The starting design was a nanobody that lay against a mostly helical surface of a nuclear transport factor 2 family protein from Sciscionella, using its framework as well as its CDRs.

Target sequence: MSNTPNAGQVLRNCVELLEQGQFTEAIERYYADDVVVEHAFGIADPSRWEGKRALLEHLANAGPSTAREFHVRNVVLYEGADPEVAIVEWDTEGVSAVGKPFKAANLLVARVRGGRIVHSRDYHDHLRLAAANDALPGLVEALS

Starting nanobody: EVQLVESGGGLVQAGGSLRLSCVASGIIDDLYLMAWYRQPPGNERDWVATINGENIRYADSVKGRFTVSRDNAKNTLYLQMNSLEPEDTATYYCWDFNLLIWGQGTLVTVSS

Modelled complex:
């Protein structure tokens, strides 16, 4: 039996850190140095990060660092026939920088090699996040 | 910590002009999808303009008088405000849709 963890095991361990609010440690431990992360519903260009350093810098300046409260909840993991691929969905719950509560659904499709995430395609609810920050009208106009 | 810092506000007579700046302090991506909002005294924050790449959209109340521009080399978003009216009096804020942050605002007062 192989001792190399499959994608499900890697993501399960990663998500445990995310549920504890340890976002930086989760990325440091479970993402490859040359990881590629894409935001499938990304509104802006770029919506892609190449390398763990770029991803960590983005996280430090957005998401958990800008909200008053930011929590990962209701995590569900899916494993398929390809042992390199796993899917996780979760809710982000919290309070925005302007004090509005929010709940937004998220999904991530990861490819894992050598016990680390090498590619991640992330799906976030950018409209709900803009609405929670009182910025939705400007986003609607941007997409019109 | 990344911050958006607005500046250039002040007191101006009706018919005058001001240019506001929004400087992104710290290391960030290009200022690709951003907006200007304003909050008149005692009122809600109103959308003014959005820049999405090269596309710029304006609220009807400011079309033809306000112009948005961007200088990515300086990490600065600008709002050129011409033909100012007393109804333009507000605290002006910039917003970054990727970083989900507001600036702290700069006050514009237009006297008659």
């Amino acid at each position: 039996m192989s001792n190399t963890p499959n994608a499900g095991q890697v993501l399960r361990n990663c998500v445990e850190l995310l549920e504890q609010g340890q976002f930086t440690e989760a990325i440091e431990r479970y993402y490859a140095d040359d990881v590629v992360v894409e935001h499938a519903f990304g509104i802006a260009d770029p919506s892609r990060w190449e390398g763990k350093r770029a991803l960590l810098e983005h996280l430090a300046n957005a998401g958990p660092s800008t909200a008053r409260e930011f929590h990962v909840r209701n995590v569900v993991l899916y494993e398929g026939a390809d042992p390199e691929v796993a899917i996780v969905e979760w809710d982000t719950e919290g309070v925005s920088a302007v004090g509005k509560p929010f709940k937004a659904a998220n999904l991530l499709v990861a490819r894992v090699r050598g016990g680390r995430i090498v590619h991640s395609r992330d799906y976030h609810d950018h409209l709900r996040l803009a609405a929670a920050n009182d910025a939705l009208p400007g986003l609607v106009e941007a997409l019109s | 910590e990344v911050q958006l810092v607005e500046s250039g506000g002040g007191l101006v007579q009706a018919g005058g002009s001001l240019r506001l700046s929004c400087v992104a302090s710290g290391i960030i991506d290009d200022l690709y999808l951003m907006a200007w909002y304003r909050q008149p005294p005692g009122n809600e924050r109103d959308w003014v303009a959005t820049i999405n790449g090269e596309n710029i959209r304006y609220a009807d109340s400011v079309k033809g008088r306000f112009t948005v521009s961007r200088d990515n080399a300086k990490n600065t978003l600008y709002l050129q405000m011409n033909s100012l009216e007393p109804e333009d009096t507000a605290t002006y804020y910039c917003w970054d849709f990727n970083l989900l942050i507001w600036g702290q605002g700069t006050l514009v007062t237009v006297s008659s």

Numbering runs sequentially along each chain rather than by an antibody scheme. The nanobody's CDR3 and framework residues Y37, W47 and W102 covered much of the target's L129–E141 stretch, with CDR3 also reaching N61 and T66. CDR2 met target G138, E141 and A142, and CDR1 rested on the target's I43–D45 loop. All structures and binding changes here came from computation, with nothing measured. Each mutant was made from, and compared with, the best nanobody so far, the incumbent.

The first mutant was N52F, in CDR2, where the asparagine lay against target A142 and hydrogen-bonded to its backbone. Predicted binding was essentially unchanged. The ring touched target I43 and A142, but the hydrogen bond went, as did the contact between binder T50 and A142, so gains and losses may have cancelled.

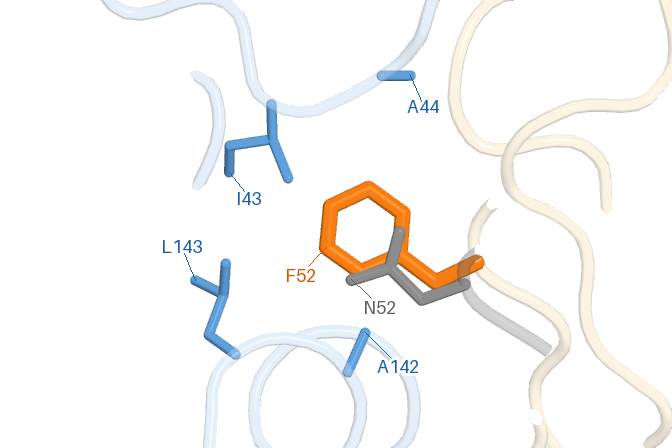
N52F beside target I43 and A142, with the old side chain gray, the new one orange and target residues blue. Each close-up shows one of several predicted models, with close polar atoms joined by dashes; the text follows the consensus of the predictions, so the two can differ.

R57K shortened the CDR2 side chain that formed a salt bridge with target E141. Predicted affinity stayed about level. The lysine hydrogen-bonded to the backbone of E141 and S144 instead, apparently an even trade.

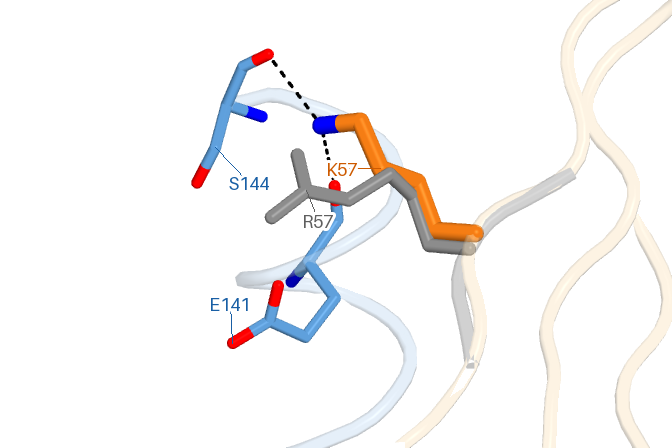
R57K with target E141 and S144.

N52D put a carboxylate in place of the amide bonded to the target's A142 backbone. This mutant was predicted to bind worse, and it could not be placed reliably. Aspartate cannot donate a hydrogen bond as asparagine does, but without a dependable model the cause remained uncertain.

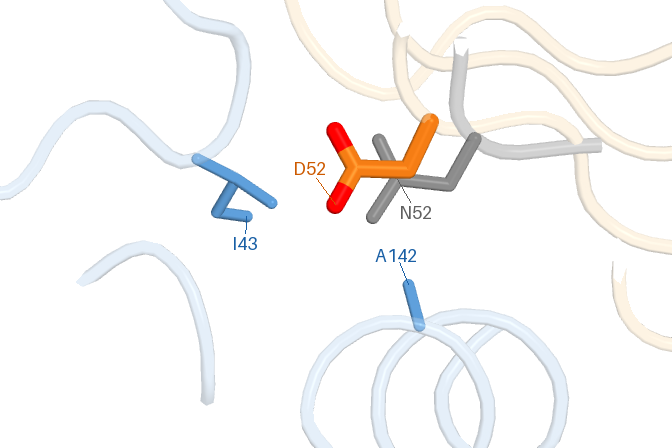
N52D near target I43 and A142.

Y32E replaced the CDR1 tyrosine that leaned on target D45. Predicted affinity was higher, and this became the incumbent. The glutamate only grazed target A44, while binder L33 lost its contact with A44 and binder N52 loosened from A142. These contacts did not account for the gain.

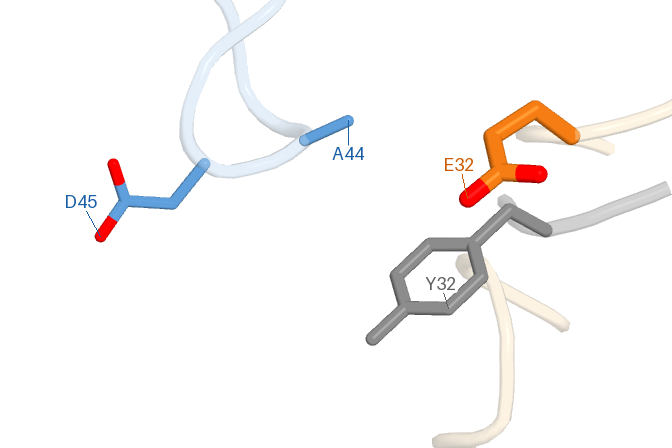
Y32E next to target A44 and D45.

On the Y32E background, N52Y enlarged a residue that now just brushed target I43, A44 and A142. There was no real change in predicted binding. The tyrosine lay on A142 and hydrogen-bonded to the I43 backbone, but contacts elsewhere were both gained and lost, perhaps leaving no net benefit.

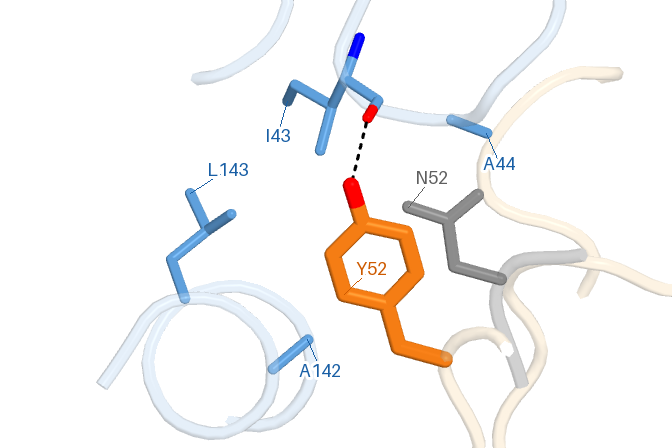
N52Y among target I43, A44 and A142.

T50N altered a CDR2 threonine that touched target G138 and A142 and hydrogen-bonded to the G138 backbone. Predicted binding was reduced. Asparagine kept both interactions with G138 but left A142, and binder F97 lost target A130 and A135. The compact, partly nonpolar threonine probably fitted this helix face better.

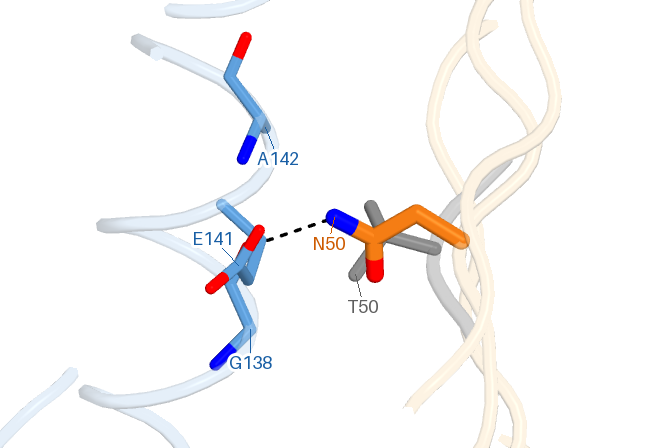
T50N facing target G138, E141 and A142.

In CDR3, L100T swapped the leucine resting on target L129 for a smaller, more polar residue. The result was a poorer predicted binder. Threonine made only glancing contact with target G63, T66 and N133, suggesting that the leucine pair had supplied useful hydrophobic burial.

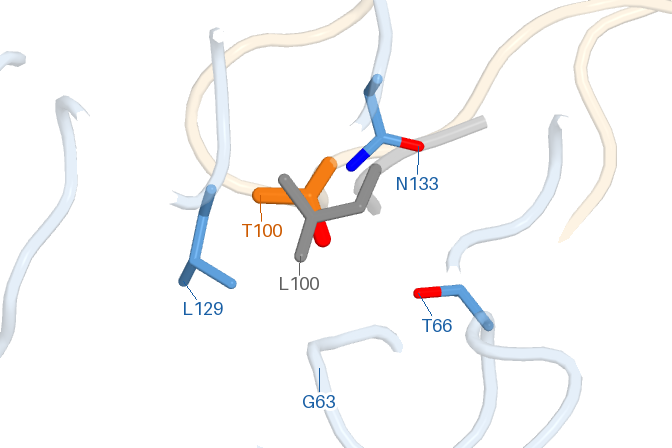
L100T with target G63, T66, L129 and N133.

F97V removed the CDR3 ring that sat among target A130, A135, G138 and L139. Predicted binding was far weaker, with no trustworthy placement of the nanobody. Alanine and glycine leave room on a helix surface, and valine was presumably too short to fill it.

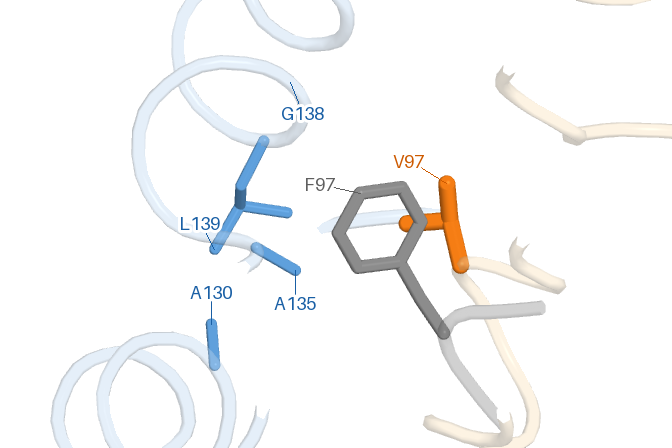
F97V amid target A130, A135, G138 and L139.

I101F introduced a ring where a CDR3 isoleucine contacted target T66. Predicted affinity was much lower. No reliable arrangement emerged, so crowding by the larger, more rigid side chain was only a possible explanation.

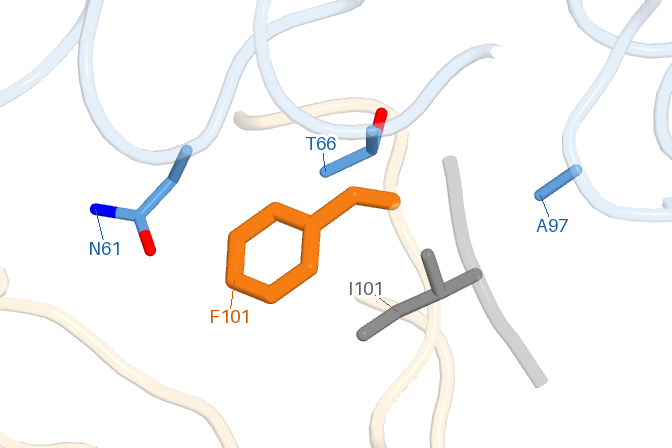
I101F near target N61, T66 and A97.

L33N exchanged the CDR1 leucine lying against target I43 for an amide of similar size. The mutant was predicted to bind far worse, and its position on the target was uncertain. A polar group would plausibly be costly to bury against isoleucine.

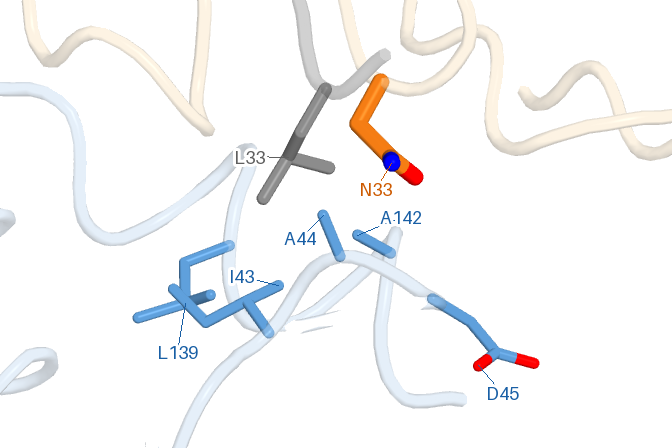
L33N by target I43, A44, L139 and A142.

L100N put the same amide in place of the leucine touching target L129. Predicted binding was sharply reduced, although the asparagine still reached L129. Together with L100T, this suggested that the site needed a nonpolar surface and that proximity alone was insufficient.

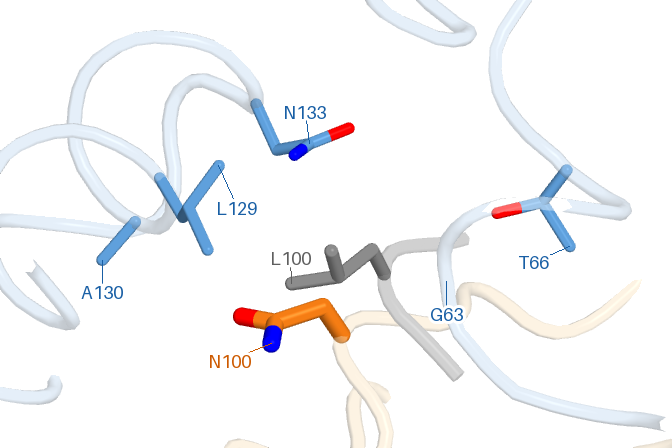
L100N with target T66, L129, A130 and N133.

F97Y added a hydroxyl to the ring seated on target A130, A135, G138 and L139. Predicted binding improved, making Y32E/F97Y the incumbent. Tyrosine preserved that packing and hydrogen-bonded to the backbone of A135 and L139. It probably kept the bulk that valine lacked while giving the target's main chain a polar partner.

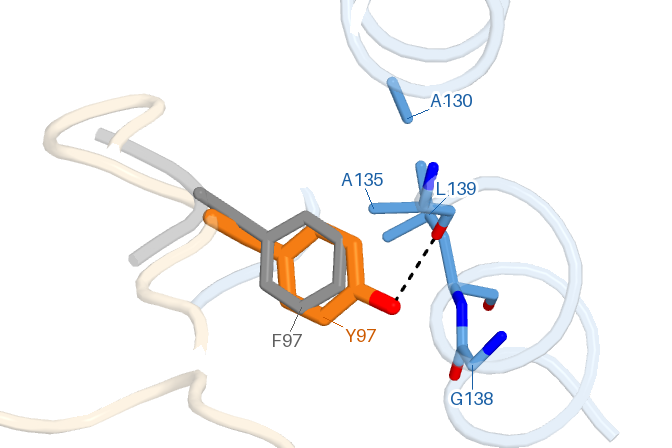
F97Y against target A130, A135, G138 and L139.

N52E was then made in this double mutant, whose asparagine rested on target A142. Predicted affinity was about the same. Glutamate merely skimmed target I43, A44, D45 and A142. Its tolerance argued against negative charge alone explaining N52D, though the backgrounds differed.

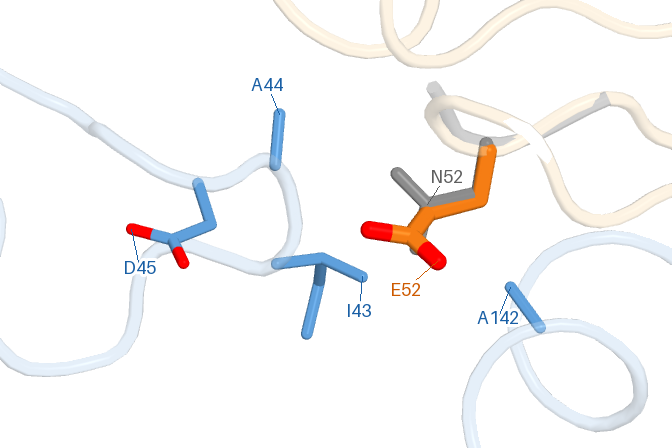
N52E alongside target I43, A44, D45 and A142.

L99N changed a CDR3 leucine that by now made only slight contact with target N61, A62 and T66. Predicted binding held roughly steady. The asparagine settled against N61, and the leucine had probably been burying little, unlike its neighbor L100.

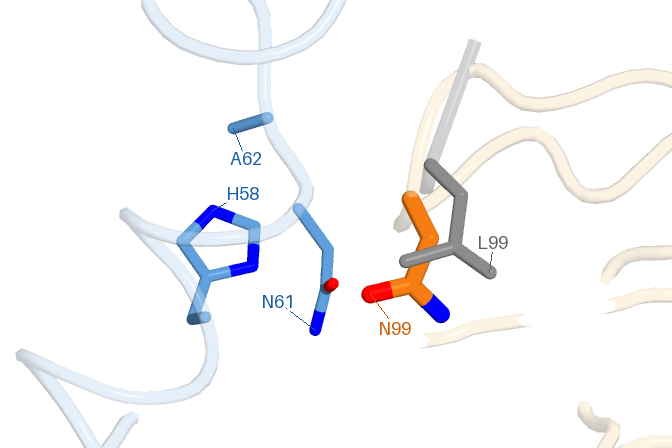
L99N near target H58, N61 and A62.

N52A trimmed the asparagine on target A142 to a methyl group. The mutant was predicted to bind about as well as the incumbent. Alanine scarcely reached target A44 and A142, implying that the amide contributed little in this background.

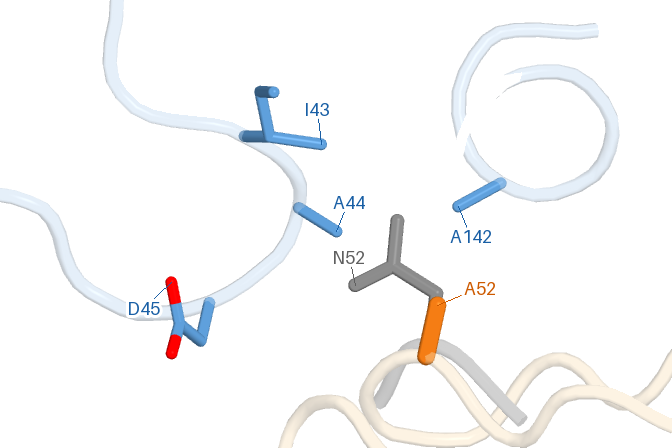
N52A with target I43, A44 and A142.

N52F was made again, now in Y32E/F97Y, replacing the asparagine that touched target A142. Predicted binding was stronger, and the mutant became the incumbent. The ring spanned target I43, A44 and A142, binder E32 closed on A44, and binder N98 hydrogen-bonded to the target's D45 backbone. The earlier neutral result may have reflected the cost of losing the asparagine's hydrogen bond, which was already absent here. Which of the two other substitutions enabled the gain was not isolated.

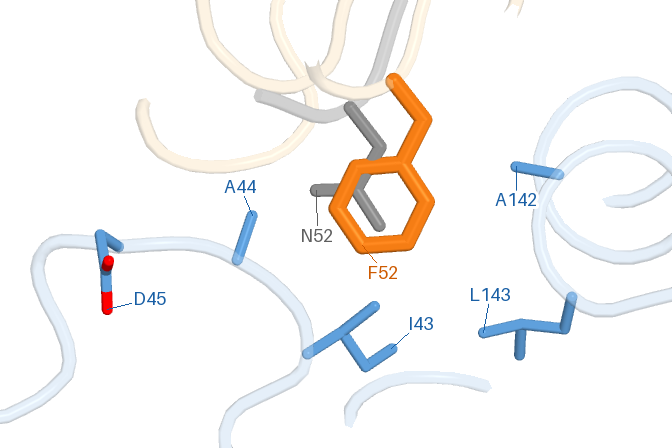
N52F among target I43, A44, D45 and A142.

The best design overall was Y32E/N52F/F97Y, which had a confidently modelled interface and was predicted to bind far better than the starting nanobody.

Final nanobody: EVQLVESGGGLVQAGGSLRLSCVASGIIDDLELMAWYRQPPGNERDWVATIFGENIRYADSVKGRFTVSRDNAKNTLYLQMNSLEPEDTATYYCWDYNLLIWGQGTLVTVSS

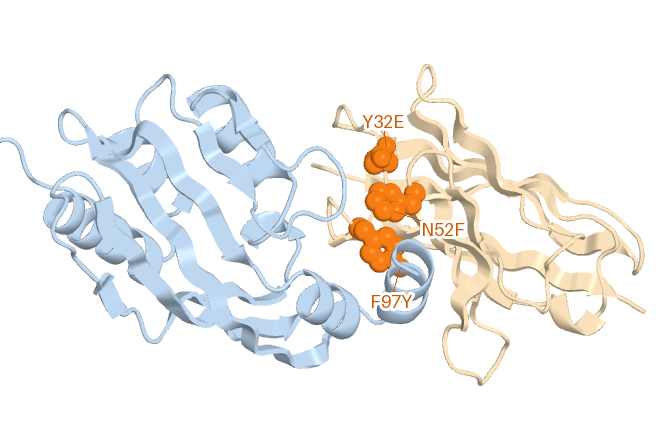
The final complex, with the target pale blue, the binder pale orange and side chains that differ from the start as orange spheres.

The predictions favored a binder that covered the target's small and nonpolar residues while hydrogen-bonding to its backbone. Binder position 97 wanted an aromatic ring over target A130, A135, G138 and L139, preferably tyrosine. Leucines at binder 33 and 100 suited target I43 and L129, isoleucine at 101 suited T66, and threonine at 50 suited G138. Framework Y37, W47 and W102, along with W95 in CDR3, stayed in contact but were never varied.

Phenylalanine at binder 52 bridged the target's loop and helix, but was favored only once E32 and Y97 were present, and glutamate was preferred to tyrosine at 32 for unclear reasons. Position 57 accepted either arginine or lysine, and 99 accepted asparagine. The predictions argued against the polar replacements tried at 33 and 100, valine at 97, phenylalanine at 101, asparagine at 50 and, at least in the starting background, aspartate at 52.